The target was a bacterial DUF4313 domain-containing protein.

Target sequence: MDITFAIVRAENADYLCHHANGIYVDVSNPMRTFVAGEDKFRLIEPDRSLERKEYRFRGQNCYLVPRFYANGWLALLLQSVEDESEYIVLSVNLEEMDALGLPDRTFIDVNHYPDAMAFLSANGLATDSGYKRRSGFVEYPMVMLNLALIYQHFPKTFQEADIDCF

Starting minibinder sequence: GIKELIKEIKELIEELPASYKYKGVLPIYITLAEKSKPDIAKRYIGNAMMYVIKINKGKNPSDIEIKLLKLMEELKKAV

Predicted complex (target, then binder):
Amino acid sequence: MDITFAIVRAENADYLCHHANGIYVDVSNPMRTFVAGEDKFRLIEPDRSLERKEYRFRGQNCYLVPRFYANGWLALLLQSVEDESEYIVLSVNLEEMDALGLPDRTFIDVNHYPDAMAFLSANGLATDSGYKRRSGFVEYPMVMLNLALIYQHFPKTFQEADIDCF
Amino acid sequence: GIKELIKEIKELIEELPASYKYKGVLPIYITLAEKSKPDIAKRYIGNAMMYVIKINKGKNPSDIEIKLLKLMEELKKAV
């Protein structure tokens, strides 16, 4: 069985889905499915311009570079446009992420980047879940990621990670 | 082993009636579990089991469904 990624638009939302044989399963909610010929939805082609979209963060232009931590959870990196060897990591991988079972969740490094939550929200990349986790002296907020949008910035990362993650 | 369980589960899914709601969803989850690390694989197997449970909504499951649930529980423990 060949499983691919697809973006499904239904109602007023976009969903990143696993796809095989006309059946689409939301990566973020396994009970949300869309069946071709039965359910009402559209397929959205990835916007290739997002691969070079520049975000403004802390006075610098950056590309959004989604990656995966060794345990398979999503990492959010910003790569400097002016110096492509420079990265900052907006996310922090707290070990209990494996216990949550929600692939669209990550914790945000508000300790190093107190403005990260505002940046993510303003750009439609994530929303505050309301959950926080203490690690050391810091409470790290958990976000719900807009996977349908984030995927389009670097689809190859997701396609190569599909076997080991999600 | 695990490969034998996966093969048996996929073969049993093929025996489900063509009218079985979301018949095509079950092998997606089993294939994703096969390709995933243990903790993530357990989640995908649980998702497949949840579909069988939810479709019945407390009704009596068929013999195929009972066998599927048993094999999937075995697979979940084995991964």
């Amino acid at each position: 069985m060949d499983i691919t990624f697809a973006i499904v638009r239904a109602e007023n939302a976009d969903y990143l889905c696993h796809h095989a044989n006309g059946i689409y399963v939301d990566v973020s909610n396994p009970m949300r499915t869309f069946v071709a010929g039965e359910d009402k939805f559209r397929l959205i082609e990835p916007d290739r311009s997002l691969e070079r979209k520049e975000y403004r963060f802390r006075g610098q232009n950056c590309y959004l570079v989604p990656r995966f931590y060794a345990n398979g959870w999503l990492a959010l990196l910003l790569q400097s446009v002016e110096d492509e060897s420079e990265y900052i990591v907006l996310s922090v991988n707290l070990e209990e992420m494996d216990a949550l079972g929600l692939p669209d969740r990550t914790f945000i490094d508000v300790n190093h980047y107190p403005d990260a939550m505002a940046f993510l929200s303003a750009n439609g990349l994530a929303t505050d879940s309301g959950y926080k986790r203490r690690s050391g002296f810091v409470e790290y907020p958990m976000v719900m990621l807009n996977l349908a949008l984030i995927y389009q910035h670097f689809p190859k990362t997701f396609q190569e990670a599909d076997i080991d993650c999600f | 082993g695990i490969k034998e369980l996966i093969k048996e589960i996929k073969e049993l899914i093929e025996e489900l009636p063509a009218s079985y709601k979301y018949k095509g969803v079950l092998p997606i989850y089993i294939t994703l579990a096969e390709k995933s690390k243990p903790d993530i694989a357990k989640r995908y197997i649980g998702n497949a089991m949840m579909y069988v449970i939810k479709i019945n909504k407390g009704k009596n499951p068929s013999d195929i469904e009972i066998k599927l649930l048993k094999l999937m529980e075995e697979l979940k423990k084995a991964v």

All structures and effects on binding described here were computed, and none was measured.

The first candidate, Val25Ile/Ile28Thr/Asp39Val, ranked far worse than the starting design, which remained the template (the best design so far). Binder Ile28 had rested against target Ala20 and Ile23, while binder Val25 grazed the same region and binder Asp39 lay near target Asp98. The variant could not be placed reliably. A smaller, polar residue at position 28 may have suited the hydrophobic patch poorly, although that swap was not isolated.

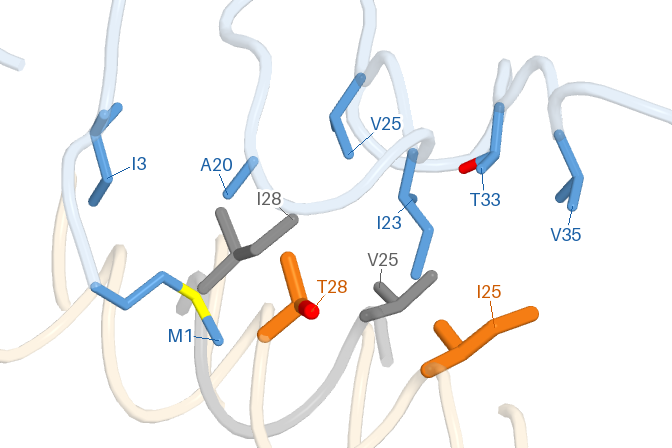
Ile28Thr and Val25Ile near target Ala20, Ile23 and Val25, with old side chains in gray, new ones in orange and target residues in blue. These views use one predicted model apiece and draw its polar contacts as dashes; a bond that most other predictions lack is treated as absent in the text.

With Val25Glu/Lys35Arg, computed binding fell sharply. In the template, binder Val25 lightly touched target Ile23, Val25 and Thr33, and binder Lys35 lay against target Ile163. No dependable binding mode emerged for the variant. The cost of bringing a carboxylate to a largely nonpolar surface offered one plausible explanation.

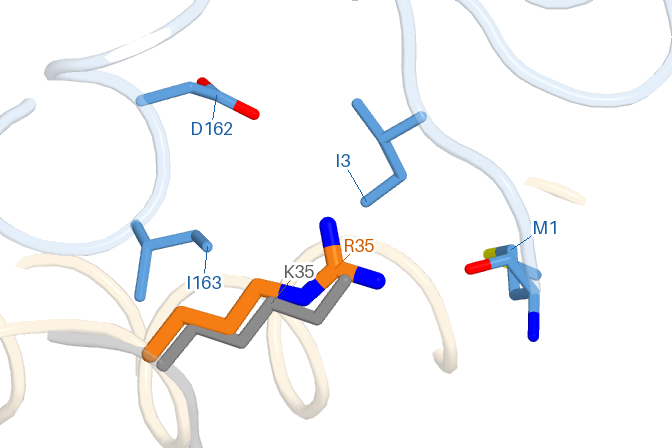
Lys35Arg, laid onto the template's pose, near target Asp162 and Ile163.

Gly24Leu/Ile28Tyr/Arg43Lys was predicted to be severely damaging. Binder Gly24 and Ile28, on helix 2, had both faced target Ile23, while Arg43, on helix 3, met target Gly101. Enlarging two residues one turn apart may have crowded the helix off the target, but the modelled complex was too uncertain to confirm this.

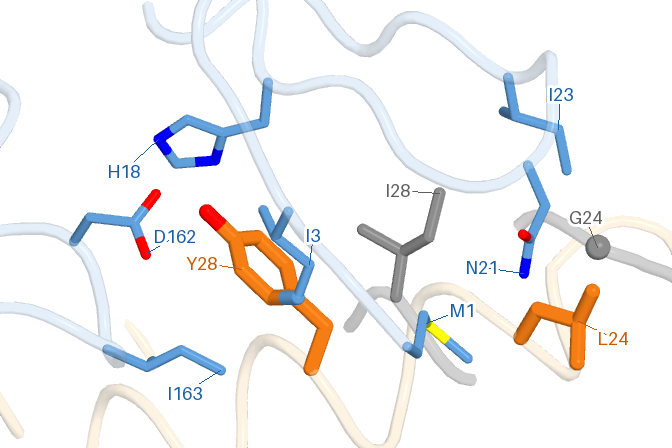
Ile28Tyr and Gly24Leu with target His18, Asn21 and Ile23.

The Asp39Ala/Arg43Leu candidate was inferior by the score. It removed a binder carboxylate from the vicinity of target Asp98, but also replaced the arginine that touched target Gly101. Any relief of repulsion was apparently outweighed, though without a trustworthy placement the loss could not be traced to a contact.

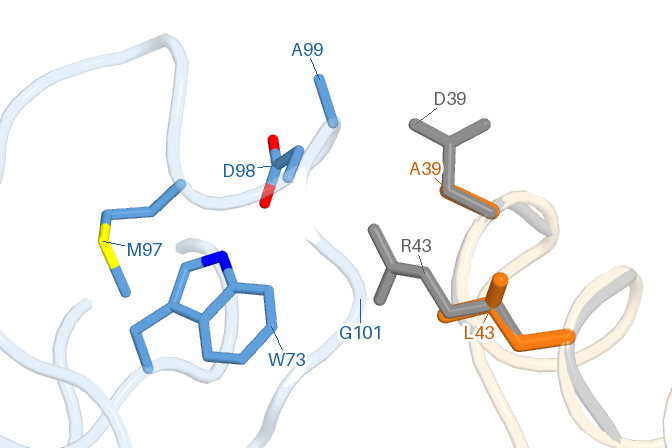
Arg43Leu and Asp39Ala, superimposed on the template's pose, near target Trp73, Asp98 and Gly101.

After Tyr51Val/Lys54Glu, the modelled interface improved greatly, and both swaps entered the template. On binder helix 3, Tyr51 had hydrogen-bonded to the backbone of target Pro30 and touched target Met31 and Thr33. The smaller valine gave up that bond and sat against target Pro30 and Met31. Binder Glu54 retained the lysine's contact with target Met31, which binder loop residue Tyr22 now also reached. A compact side chain may have allowed a closer fit around the methionine, although the charge reversal could also have contributed.

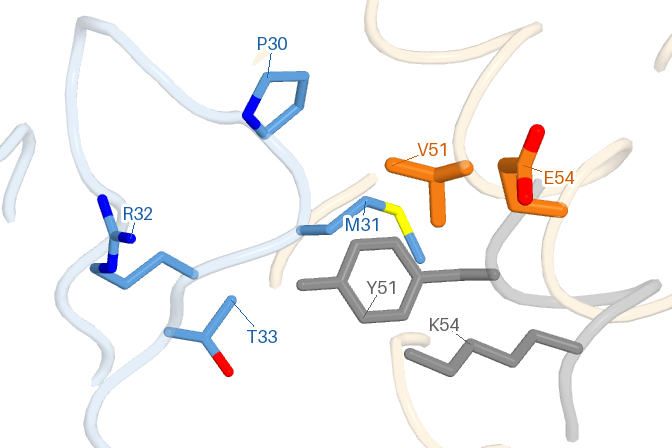
Tyr51Val and Lys54Glu beside target Pro30, Met31 and Thr33.

Tyr29Phe/Glu54Val ranked far below this new template. Binder Tyr29 had covered target Val25 and Pro30, and binder Glu54 had adjoined target Met31. The swaps removed a hydroxyl and a negative charge, respectively, but the variant had no reliable docked arrangement from which to separate their effects.

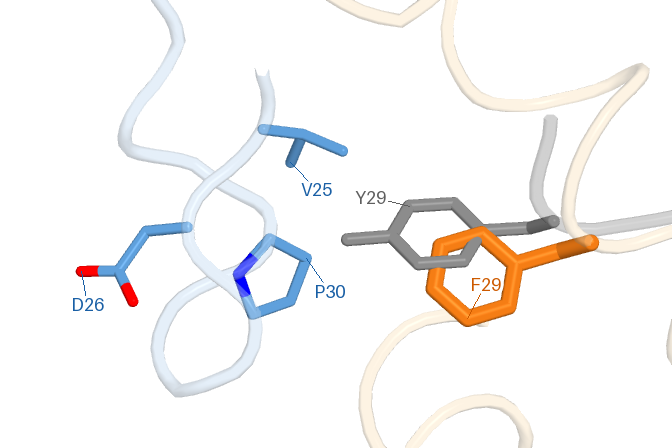
Tyr29Phe, overlaid on the template's pose, with target Val25, Asp26 and Pro30.

Computed binding went up with Lys35Leu/Met50Tyr, and the pair was carried forward. Binder Lys35 had only brushed target Met1, whereas leucine settled against target Ile163. Binder Tyr50 kept the methionine's contact with target Pro30 and extended it to Met31. Aromatic rings often pack well against proline, and both swaps plausibly added nonpolar contact, so neither could be given sole credit.

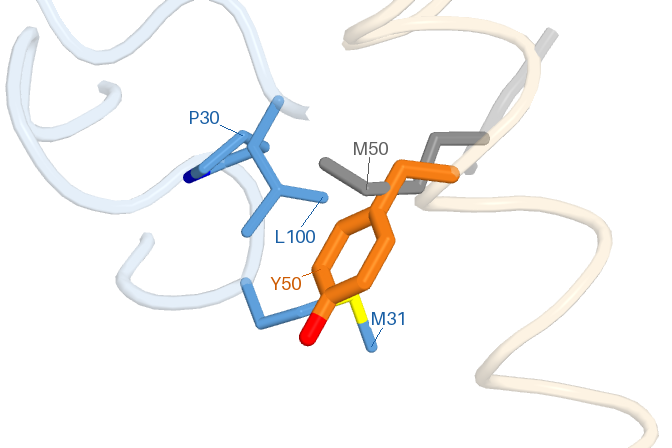
Met50Tyr alongside target Pro30, Met31 and Leu100.

Leu35Val/Ile55Val left the ranking essentially unchanged, and the template was retained. Shortening binder residue 35 reduced its packing against target Ile163 to a glancing contact with that residue and Asp162. Binder residue 55 scarcely reached target Met31 in either form. Both positions therefore appeared peripheral.

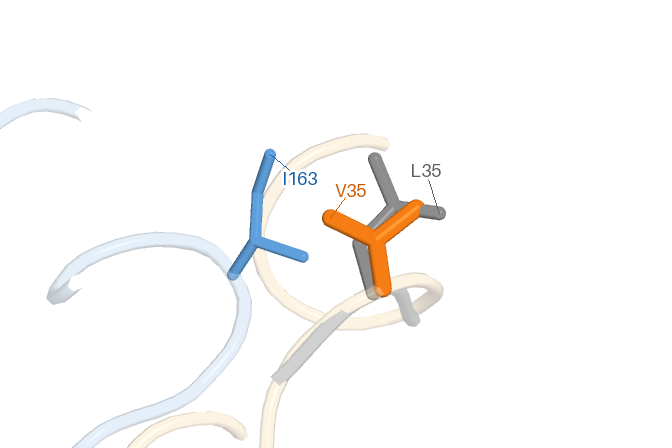
Leu35Val next to target Ile163.

The Tyr22Asp/Asp39His pair was predicted to be tolerated, without a gain that warranted adoption. Binder Tyr22 had lain across target Met31 and Thr33 and hydrogen-bonded to the Met31 backbone, whereas aspartate hardly reached either. Binder Asp39 had lacked a stable partner, but histidine bonded to the backbone of target Ala70 and touched target Asn71. A gain at one site may thus have offset a loss at the other.

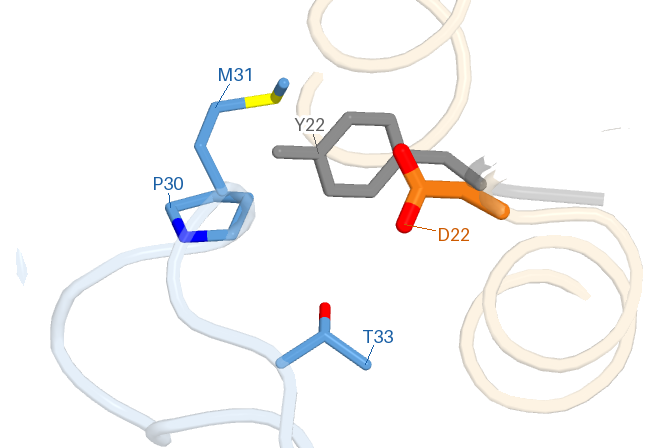
Tyr22Asp near target Pro30, Met31 and Thr33.

With Ile40Tyr/Arg43Val/Tyr44Leu, the modelled interface deteriorated markedly. Binder Ile40 had fitted against target Gly72 and Cys165, while its replacement only skimmed target His18 and Pro103. Binder Val43 touched target Gly101 in place of the arginine's diffuse, light contacts, and binder Leu44 lost the tyrosine's packing against target His18. Together, the swaps seemed to spoil the shape match along this stretch of helix 3.

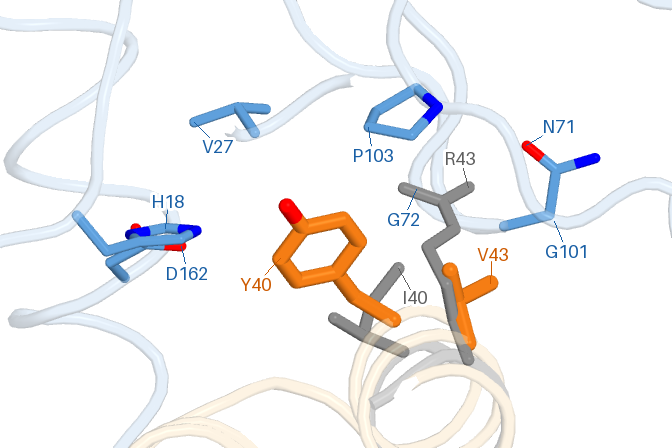
Ile40Tyr and Arg43Val among target His18, Gly72, Gly101 and Pro103.

Leu35Lys/Ile40Arg ranked about level with the template and was not kept. Binder residue 35 exchanged packing against target Ile163 for a hydrogen bond to the backbone of target Met1. Binder residue 40 moved from target Gly72 and Cys165 to target Ala161 and formed a salt bridge with the adjacent Asp162. Polar interactions could apparently substitute for nonpolar ones in this region.

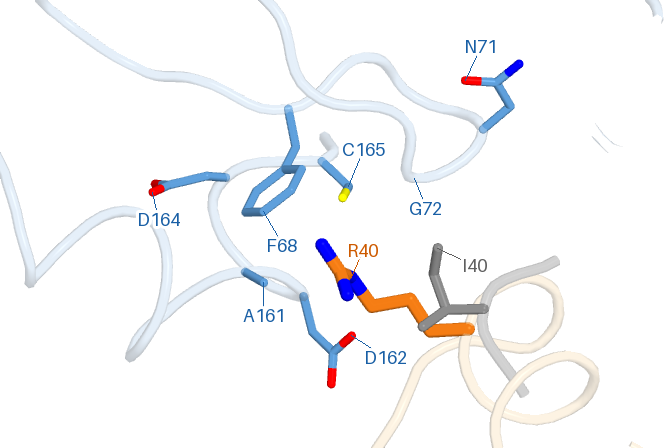
Ile40Arg with target Gly72, Ala161, Asp162 and Cys165.

A steep drop in computed binding followed Ile28Trp/Ile55Ala. Binder Ile28 had nestled against target Ala20 and Ile23, whereas binder Ile55 made only marginal contact with target Met31. Although the variant's position was unresolved, the bulky indole seemed the likelier cause. Threonine, tyrosine and tryptophan at position 28 had now all accompanied large losses, consistent with a preference for a medium-sized aliphatic residue.

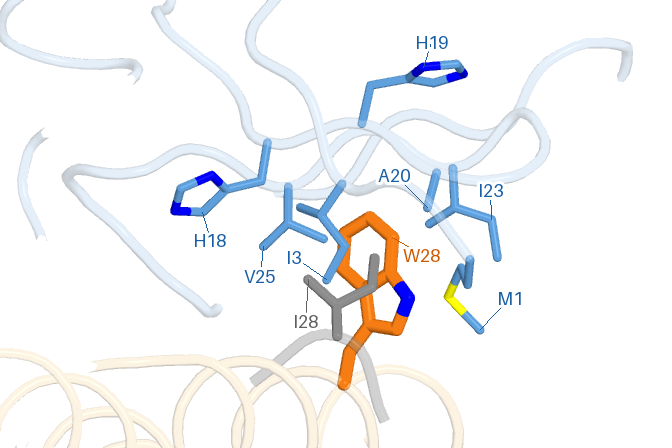
Ile28Trp near target Ile3, Ala20 and Ile23.

Thr31Phe/Leu35Ile ranked worse than the template. Binder Phe31 touched target Met1 and Ile3, as threonine had, while binder residue 35 traded packing against target Ile163 for a main-chain hydrogen bond with target Cys165. Binder Pro27 also lost its contact with target Met1, suggesting that the swaps had disturbed the fit of helix 2 against the target's amino terminus.

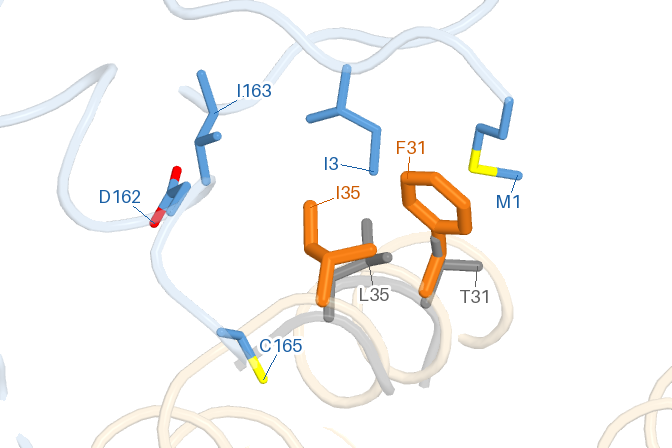
Thr31Phe and Leu35Ile with target Met1, Ile3, Ile163 and Cys165.

The Arg43Ala/Asn47Glu candidate was far inferior by the score. Binder Arg43 had loosely spanned the target surface around Asn71 and Gly101, and binder Asn47 had touched target Pro30. No credible complex was obtained for the variant. Removing a positive charge while adding a negative one may have been unfavorable near the target loop bearing Asp98.

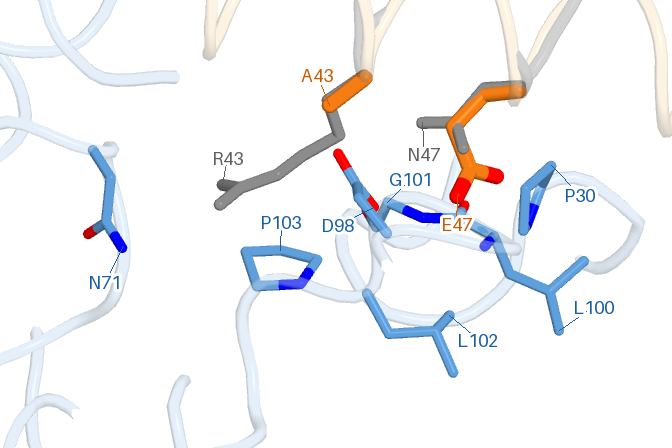
Arg43Ala and Asn47Glu, laid onto the template's pose, near target Pro30, Asn71, Asp98 and Gly101.

Pro27Val/Ile40Met/Val51Ala was predicted to be highly damaging. Binder residue 27 still met target Met1, and binder residue 40 kept target Cys165 while exchanging Gly72 for Phe166. Binder Ala51, however, only grazed target Met31, where valine had engaged both Pro30 and Met31, and binder Tyr22 lost its hydrogen bond to the Met31 backbone. Underpacking at this loop was a reasonable, though unisolated, explanation.

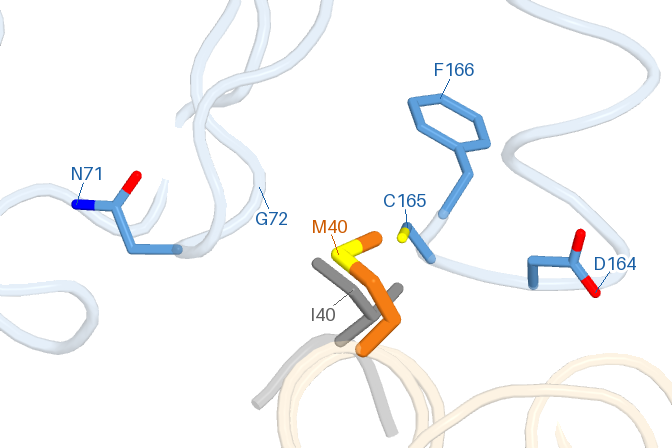
Ile40Met beside target Gly72, Cys165 and Phe166.

Tyr29Phe/Asp39Gln/Asn47Arg was superior by the score and became the template. Binder Phe29 preserved the tyrosine's packing against target Val25 and Pro30, and binder Gln39 reached target Asn71, where aspartate had made no lasting contact. Binder Arg47 kept the asparagine's contact with target Pro30, added Leu102, and hydrogen-bonded to the target backbone at Leu100 and Gly101. Its long chain and guanidinium donors seemed well suited to that loop, although the gain belonged to the three swaps jointly. The acceptance of Phe29 also implicated Glu54Val in the earlier Tyr29Phe/Glu54Val loss.

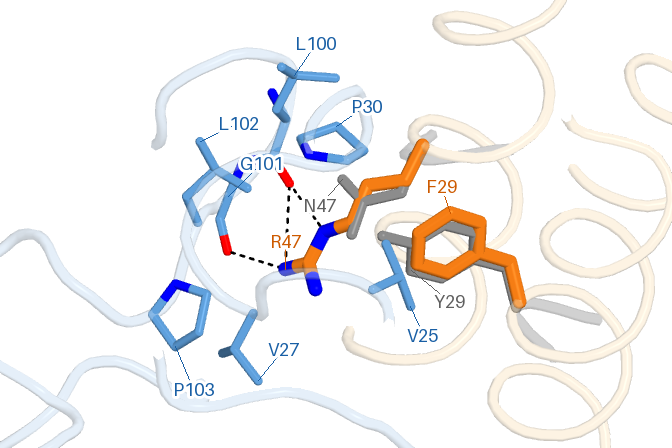
Asn47Arg and Tyr29Phe with target Val25, Pro30, Leu100, Gly101 and Leu102.

With Ser36Tyr/Arg47Tyr, computed binding went down. Binder loop residue 36, previously without a stable partner, now touched target Ala161. Binder Tyr47 retained target Pro30 and the bond to Gly101, but lost the Leu100 bond and Leu102 packing. Nearby, binder Arg43 shifted its backbone partner from target Asn71 to Gly72 and reached Pro103, and binder Tyr44 bonded to target His18. These additions apparently did not compensate for the reduced hold on the target loop.

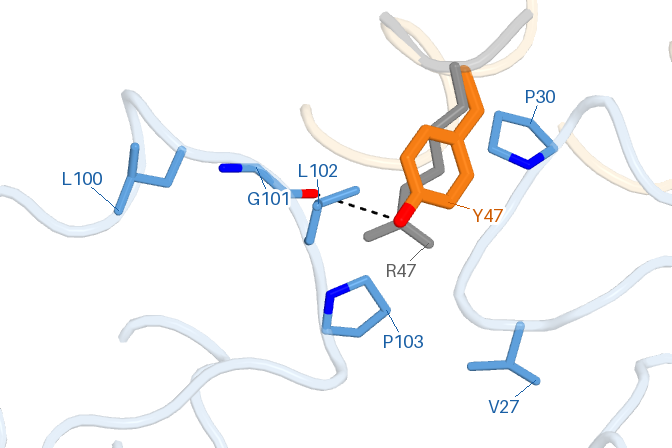
Arg47Tyr near target Pro30, Leu100, Gly101 and Leu102.

Gln39Asp/Arg43Met ranked worse, leaving the template in place. Binder Asp39 lost the glutamine's contact with target Asn71. Binder Met43 still touched target Gly101 but could not reproduce the arginine's hydrogen bond to the Asn71 backbone. Although binder Arg47 gained a bond to the backbone of target Val27, disengagement from target Asn71 probably mattered more.

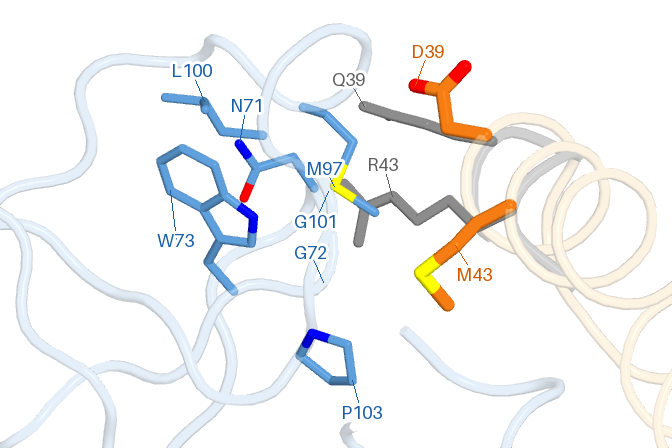
Arg43Met and Gln39Asp with target Asn71, Gly72 and Gly101.

The best design overall was Tyr29Phe/Lys35Leu/Asp39Gln/Asn47Arg/Met50Tyr/Tyr51Val/Lys54Glu. It ranked far better than the starting design, and its interface was predicted with confidence.

Final minibinder sequence: GIKELIKEIKELIEELPASYKYKGVLPIFITLAELSKPQIAKRYIGRAMYVVIEINKGKNPSDIEIKLLKLMEELKKAV

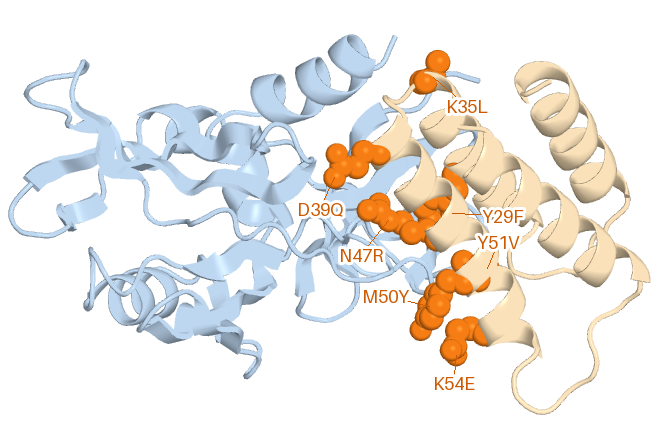
The whole final complex, with the target in pale blue, the binder in pale orange and the side chains that differ from the start as orange spheres.

Taken together, the predictions favored a binder whose helix 2 presented a closely fitted, mostly nonpolar face. Binder Val25, Pro27, Ile28, Thr31 and Leu32 covered the target's amino terminus and the strand surface around His18, Ala20 and Ile23, while an aromatic residue at binder position 29 met target Val25 and Pro30. Around target Pro30 and Met31, the preferred binder arrangement combined tyrosines at 22 and 50, a compact valine at 51 and glutamate at 54. The target loops at Asn71 and Leu100 to Leu102 were best served by long polar side chains, namely binder Gln39 and the backbone-bonding Arg43 and Arg47. Binder positions 35 and 55 appeared more permissive.

Because the swaps always came in groups, individual preferences remained inferences. Within that limit, the predictions argued against bulky residues at binder positions 24, 28 and 31, threonine at 28, negative charge at 25, 39 or 47, alanine at 51, valine at 54, and replacement of the arginine at either 43 or 47.